Student: Which surface of the target does this binder cover? The target is acyl carrier protein from Enterobacteriaceae: MRKIEQNVVGTVNNIIAQALCCDIEQVTKDKDMYYDLLADSLAMIDIFVALEQTYSIAYTEEDITKIERVEDIYHFVNVHI

The starting design is a 93-residue minibinder: GDDDDDEDEEERRRRRYRYLALAVIIDVNQADRFLRRNPDDDDAVPELLERVERVVERWIRRLRGDPLVELAIAFLIRRVERIIEEFLERRRQ

Predicted complex (target, then binder):
């Protein structure tokens, strides 16, 4: 569990940075996906598609609409692994 | 067989529909959240419209004119217009 959590953070941050075309250093747990990192709907969907492919997990529209901060994505992945 | 192509095409169409429906839901939710966080900002509606224009432009460019994209844009615009109307009504009260 603990090692998976550390691997989760690194992997999720890479997925986020690639989807948003931003520096990975900007991706920290407290950042708001929309207001701080300037995500839009297509980027959010791309992130969740990448998470689905990486972790073999499913998601719903509610899972995406509940996301506000980067750490919300960590939590989503951690509870579905 | 010919059935294989039809099944693959229908599955691709369903996936595209889910993708676009989800994008509309997310953007409507973000439009509503934006206005709720800026209840007294005279520039909130113009700023929201600029954001919606950029989103639509990105959809058109990325999704290459798929007929479902035009339908999704129409739904998004209609839902955003309703959100703006409700916001403006609240400010007048």
């Amino acid at each position: 569990m603990r090692k998976i959590e550390q691997n989760v953070v690194g992997t999720v941050n890479n997925i986020i940075a690639q989807a948003l075309c931003c520096d990975i250093e900007q991706v920290t747990k407290d950042k708001d996906m929309y207001y701080d990192l300037l995500a839009d709907s297509l980027a959010m969907i791309d992130i969740f598609v990448a998470l689905e492919q990486t972790y073999s997990i499913a998601y719903t529209e509610e899972d995406i609409t509940k996301i506000e901060r980067v750490e919300d994505i960590y939590h989503f992945v951690n509870v579905h692994i | 067989g010919d059935d294989d192509d039809d099944e693959d095409e229908e599955e691709r169409r369903r996936r595209r529909y889910r993708y676009l429906a989800l994008a509309v839901i997310i953007d409507v939710n973000q439009a509503d959240r934006f206005l709720r966080r800026n209840p007294d900002d005279d520039d909130a509606v113009p700023e929201l419209l600029e954001r919606v224009e950029r989103v639509v432009e990105r959809w058109i460019r990325r999704l290459r004119g798929d007929p479902l994209v035009e339908l999704a844009i129409a739904f998004l615009i209609r839902r955003v217009e309703r959100i703006i109307e409700e916001f403006l009504e609240r400010r007048r009260q």

Tutor: It covers a largely helical patch, where the target's hydrophobic L42, I45 and I64 lie alongside S41, Y34, Y35 and the acidic D40, D46, E61 and E68. The binder meets it with its first two helices. All the structures and binding effects we discuss are computed predictions, and none is a laboratory measurement.

Student: The binder's R33 lies against target E68 and forms a salt bridge with it. Would you expect R33Y to destabilise the complex?

Tutor: Yes, the complex is predicted to be destabilised. Tyrosine finds no lasting partner, and being neutral, it probably cannot replace the attraction to E68. The starting sequence remains our working design, the one each step builds on and is compared with.

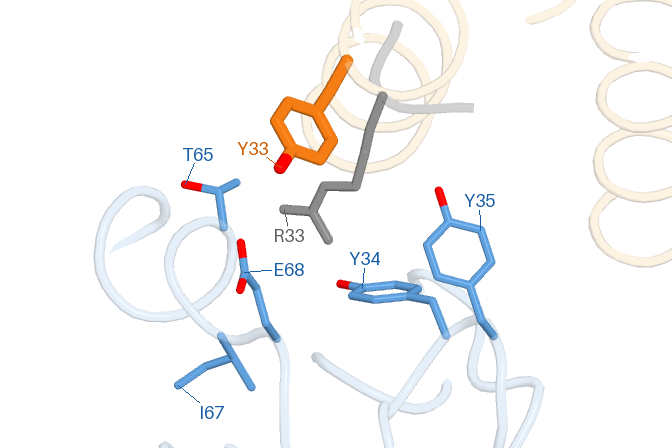
R33Y is shown with the old side chain in gray, the new one in orange, and target Y34, Y35, T65, I67 and E68 in blue. In every panel, a dashed line is a polar contact in that particular model; a bond that most other predictions lack is treated as absent in the text.

Student: Binder N29 only grazes target T65. Does N29P lose or gain affinity?

Tutor: It loses predicted affinity and is dropped. Proline makes no stable contact, and the binder shifts: its R18 gains a salt bridge to target E61, while its I26 and R33 lose their packing against I45 and E68, respectively. Proline lacks a backbone amide hydrogen, so it may distort the first helix.

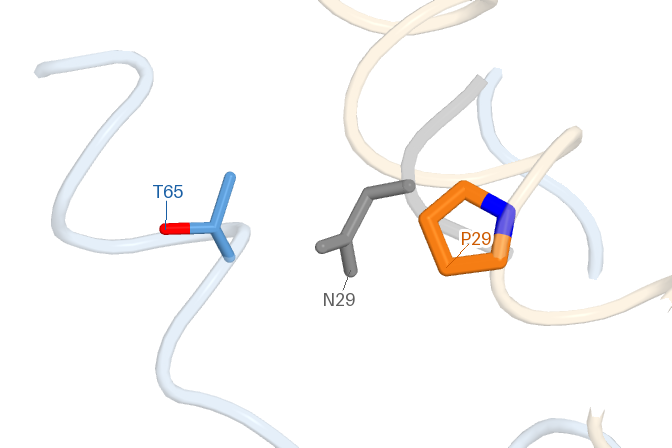
N29P is shown beside target T65.

Student: Binder I26 nestles among target Y34, S41, I45 and I64. For binding, is I26L an improvement or a regression?

Tutor: A predicted regression, so isoleucine stays. The variant has no reliable placement on the target, leaving no contacts to interpret. Leucine is similarly hydrophobic but branches farther from the backbone, which suggests that shape matters here.

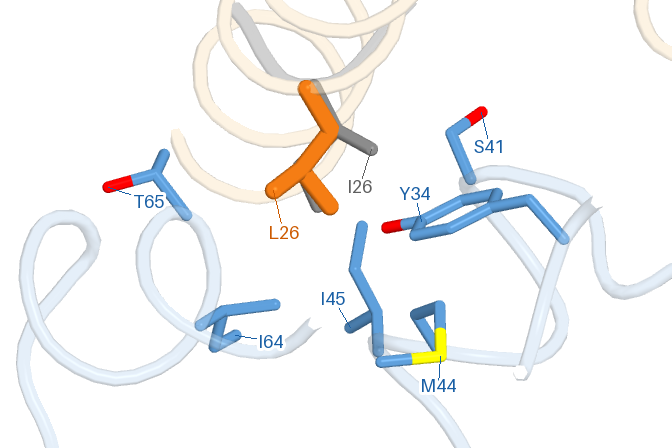
I26L is shown among target Y34, S41, M44, I45, I64 and T65.

Student: Back at binder N29, with its faint contact to target T65, would N29H destabilise the complex?

Tutor: No, the modelled complex is stabilised, and N29H enters the working design. Histidine rests against T65 and hydrogen bonds to its backbone, so the ring plausibly spans a gap that asparagine leaves open. Binder R33 also gains a salt bridge to target D32 and contact with Y35.

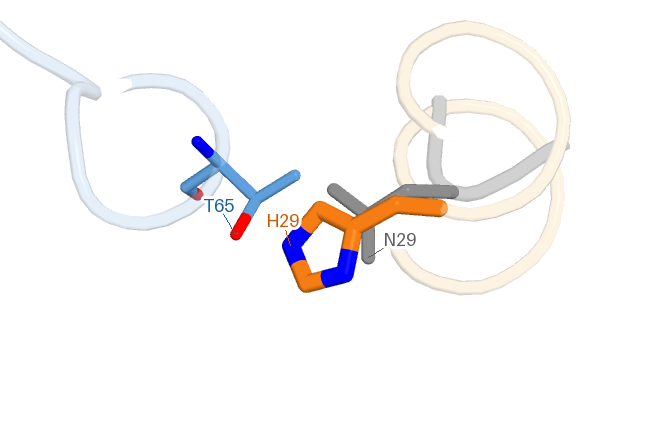
N29H is shown beside target T65.

Student: So binder R33 now pairs with target D32 and E68 and leans on Y35. Does R33K lose or gain affinity?

Tutor: Neither, by prediction, and arginine stays. Lysine only brushes E68, and binder F34 loses contact with target Y35. Keeping a positive charge near the acids may be enough, though the contacts alone don't explain the tolerance.

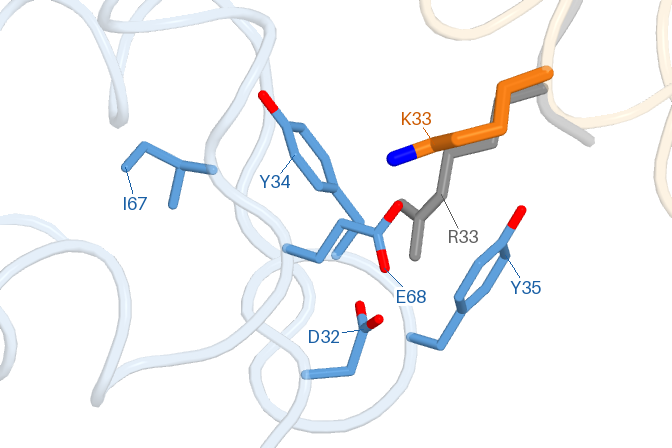
R33K is shown with target D32, Y34, Y35, I67 and E68.

Student: In the working design, binder R37 also forms a salt bridge with target E68. Is R37K an improvement or a regression?

Tutor: Neither; its computed binding is on par, and the edit is not kept. Lysine loses the bridge and scarcely reaches E68, suggesting that this pairing contributes little.

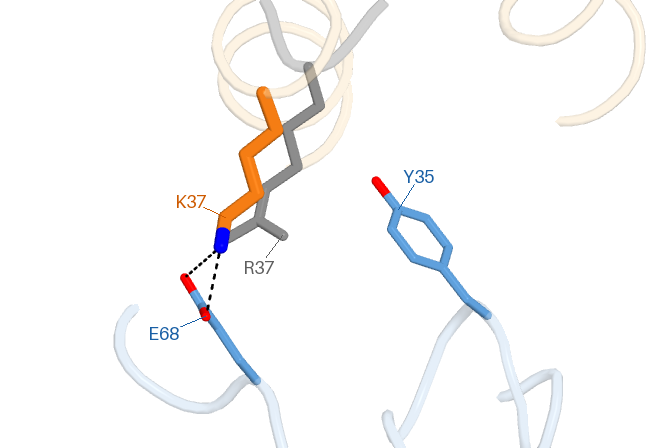
R37K is shown with target Y35 and E68.

Student: E81, in the binder's third helix, has no regular contact with the target. Would you expect E81R to destabilise the complex?

Tutor: No, predicted stability stays about the same, and E81 remains. Arginine finds no partner either, so the charge reversal is probably too remote to matter, even against an acidic target.

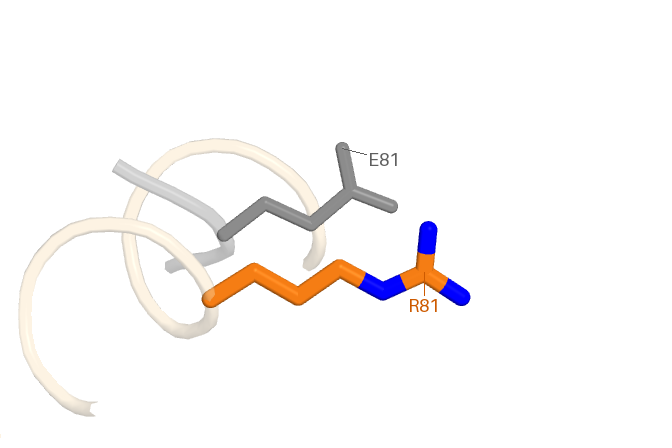
E81R is shown with no target residue near enough to draw.

Student: Does R37L lose or gain affinity, given binder R37's salt bridge to target E68?

Tutor: Neither gain nor loss is predicted, so R37 stays. Leucine just skims target Y35. Since lysine and leucine are both tolerated, neither the bridge nor the charge seems essential at this position.

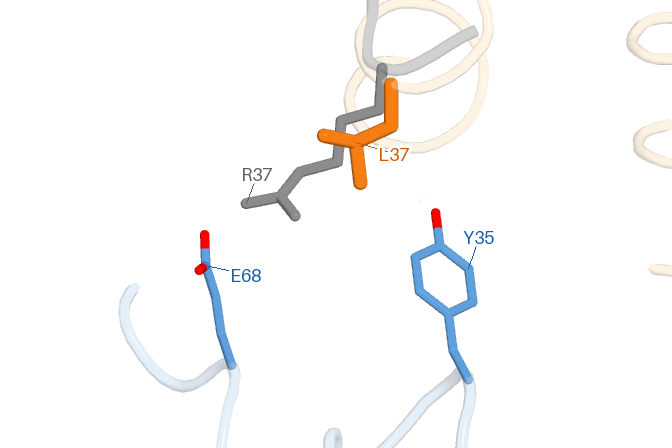
R37L is shown with target Y35 and E68.

Student: Binder A23 lightly touches target S41, L42 and I45, while binder R33 engages D32, Y35 and E68. Is A23R+R33I an improvement or a regression?

Tutor: A large regression in predicted binding, with no dependable bound arrangement, and both edits are discarded. Arginine may be too bulky for alanine's place by the hydrophobic patch, while isoleucine removes a charge facing two acids. Neither edit appears alone, so the blame cannot be divided.

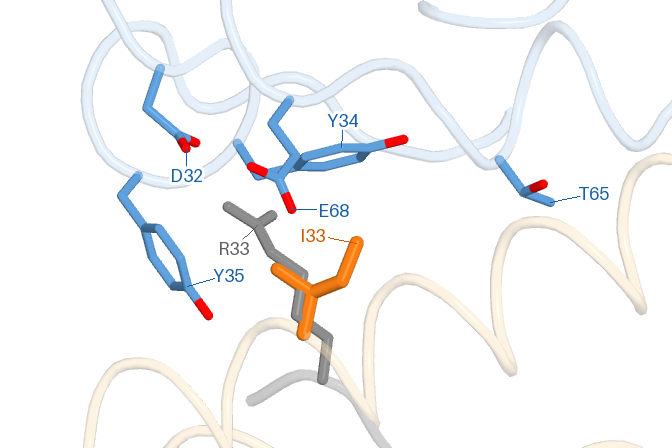
The R33I edit of the pair is shown with target D32, Y34, Y35, T65 and E68.

Student: Binder Y19 lies against target L42 and I45 and hydrogen bonds to D46. Would Y19F destabilise the complex?

Tutor: No, it is expected to stabilise it, and Y19F is carried forward. Phenylalanine keeps both hydrophobic contacts without the hydrogen bond. Binder V55 now meets target D40, and binder R58 takes over from R62 against target L42. Perhaps the hydroxyl's bond does not repay the cost of shedding water, or its removal lets the second helix settle better.

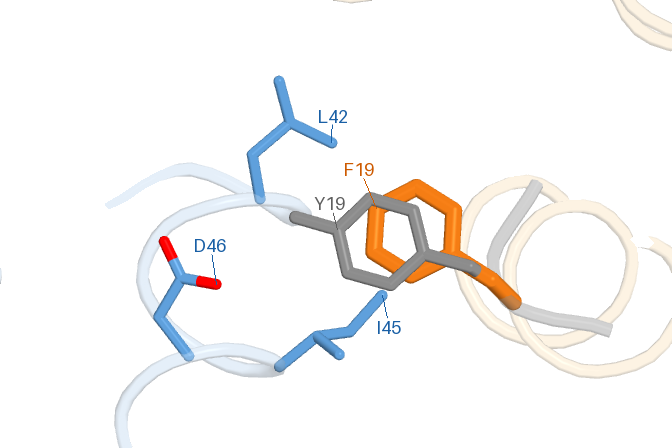
Y19F is shown with target L42, I45 and D46.

Student: Binder R58 now has that L42 contact and a salt bridge to target D40. Does R58M lose or gain affinity?

Tutor: It loses computed affinity, so R58 stays. Methionine makes only glancing contact with D40 and L42. Binder V55 also parts from D40, and binder W59 loses a hydrogen bond to target S41. The salt bridge probably helps hold this helix in place.

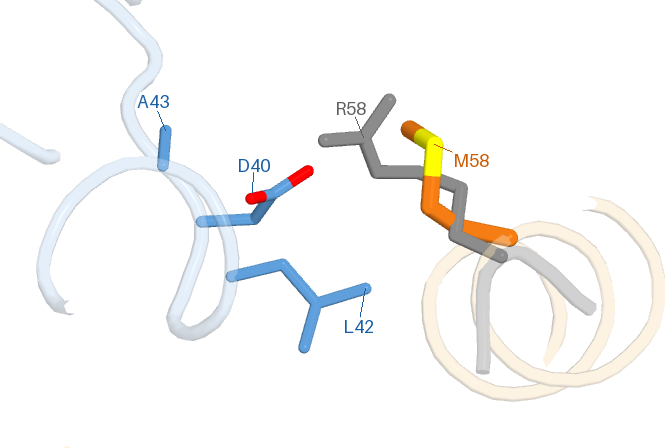
R58M is shown with target D40, L42 and A43.

Student: Binder D27 hydrogen bonds to target S41, while binder D42 sits in a loop without a steady target partner. Is D27T+D42P an improvement or a regression?

Tutor: A predicted improvement, and both join the working design. Threonine keeps the S41 bond, and proline stays off the interface. Binder Q30 gains a hydrogen bond to the target's A39 backbone and contact with D40. Binder F34 meets target Y34, though binder R33 leaves Y35. Threonine may relieve repulsion near target D40, and proline may stiffen the loop, but this step cannot separate their effects.

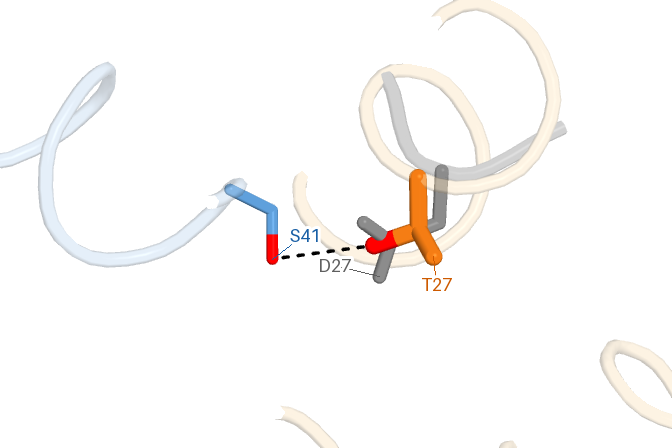
The D27T edit of the pair is shown beside target S41.

Student: Binder R58 still pairs with target D40 and rests on L42. Would you expect R58F to destabilise the complex?

Tutor: Yes, the predicted destabilisation is large, and arginine is retained. The variant cannot be placed with confidence. Like methionine, phenylalanine gives up the charge, and its rigid ring may also be harder to accommodate.

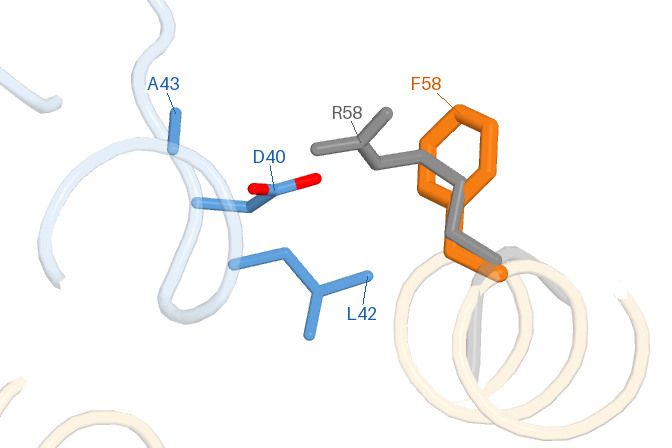
R58F is shown with target D40, L42 and A43.

Student: Binder F34 sits against the target's Y34 and Y35. Does F34E lose or gain affinity?

Tutor: It loses modelled affinity, so phenylalanine stays. Glutamate hydrogen bonds to target Y34 and makes a backbone hydrogen bond with Y35. These apparently fail to make up for the aromatic packing, and another negative charge may be unwelcome on this acidic surface.

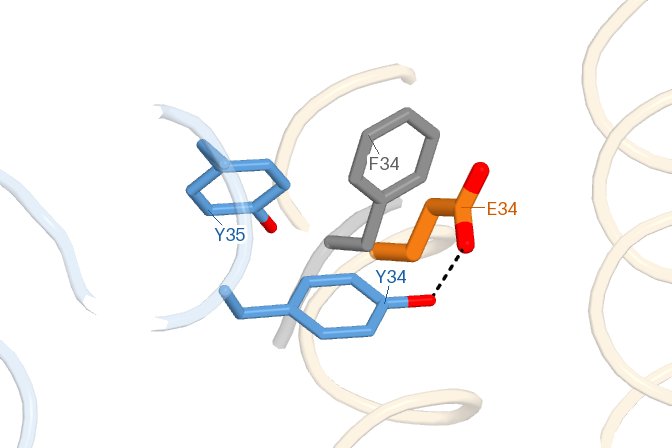
F34E is shown with target Y34 and Y35.

Student: A31 is in the binder's first helix but makes no lasting target contact. Is A31S an improvement or a regression?

Tutor: Neither; predicted binding is on par, and alanine remains. Serine doesn't engage the target either, which probably explains why this small change passes unnoticed.

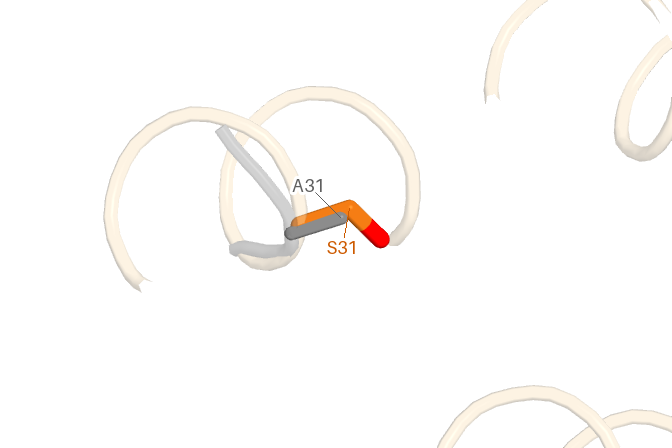
A31S is shown with no target residue close enough to draw.

Student: Binder E11, earlier in that helix, also lacks a consistent target partner. Would E11Q destabilise the complex?

Tutor: No, computed stability is about the same, and the edit is left out. Glutamine is likewise unengaged, so this charge seems to matter little to the interface.

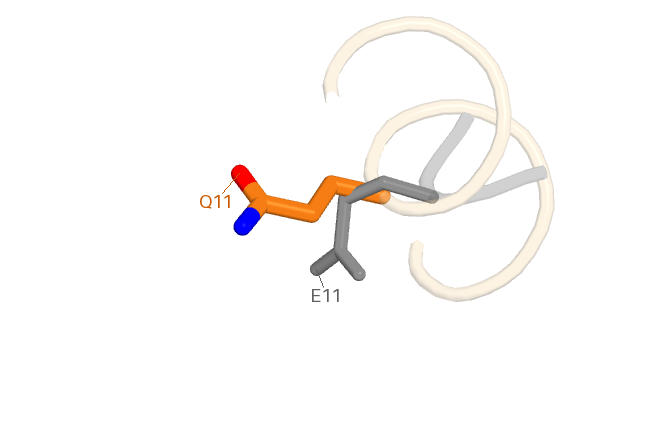
E11Q is shown with no target residue within drawing distance.

Student: Which design comes out best overall?

Tutor: The one carrying Y19F+D27T+N29H+D42P, which is predicted to bind far better than the start and has a confidently modelled interface: GDDDDDEDEEERRRRRYRFLALAVIITVHQADRFLRRNPDDPDAVPELLERVERVVERWIRRLRGDPLVELAIAFLIRRVERIIEEFLERRRQ

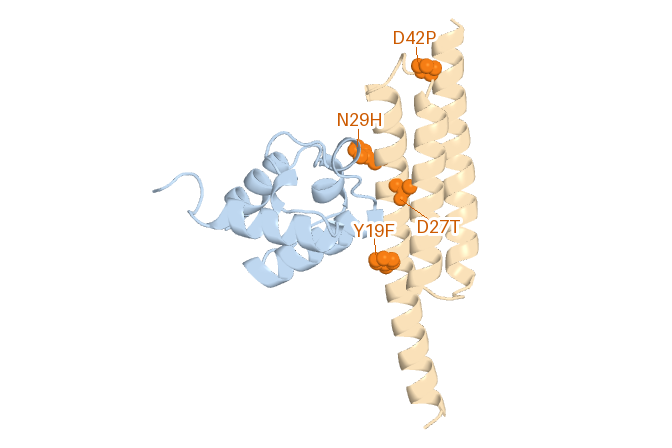
The whole final complex is shown with the target in pale blue, the binder in pale orange, and side chains that differ from the start as orange spheres.

Student: What does this target want from a binder?

Tutor: The predictions favor a closely fitted hydrophobic core, with binder F19, L22 and I26 covering target L42, I45 and I64. Phenylalanine is preferred to tyrosine at 19, and isoleucine to leucine at 26. Farther along, the binder's aromatic F34 suits target Y34 and Y35.

Neutral hydrogen-bonding side chains border that core. Binder H29 reaches the target's T65 backbone, Q30 the backbone of target A39 and S41, and binder T27 and W59 both bond to S41. Of these, only H29 has its benefit isolated by a single edit.

They also favor positive charges facing the target's acids, most clearly binder R58 against D40. Binder R33 faces target D32 and E68, with lysine doing about as well, whereas position 37 tolerates losing its charge. Binder R62 pairs with target D46, but no step tests it.

The predictions argue against hydrophobic replacements at binder position 58, tyrosine at 33, proline at 29, glutamate at 34, and the combination A23R+R33I. The single edits away from the interface, at 11, 31 and 81, offer no expected gain.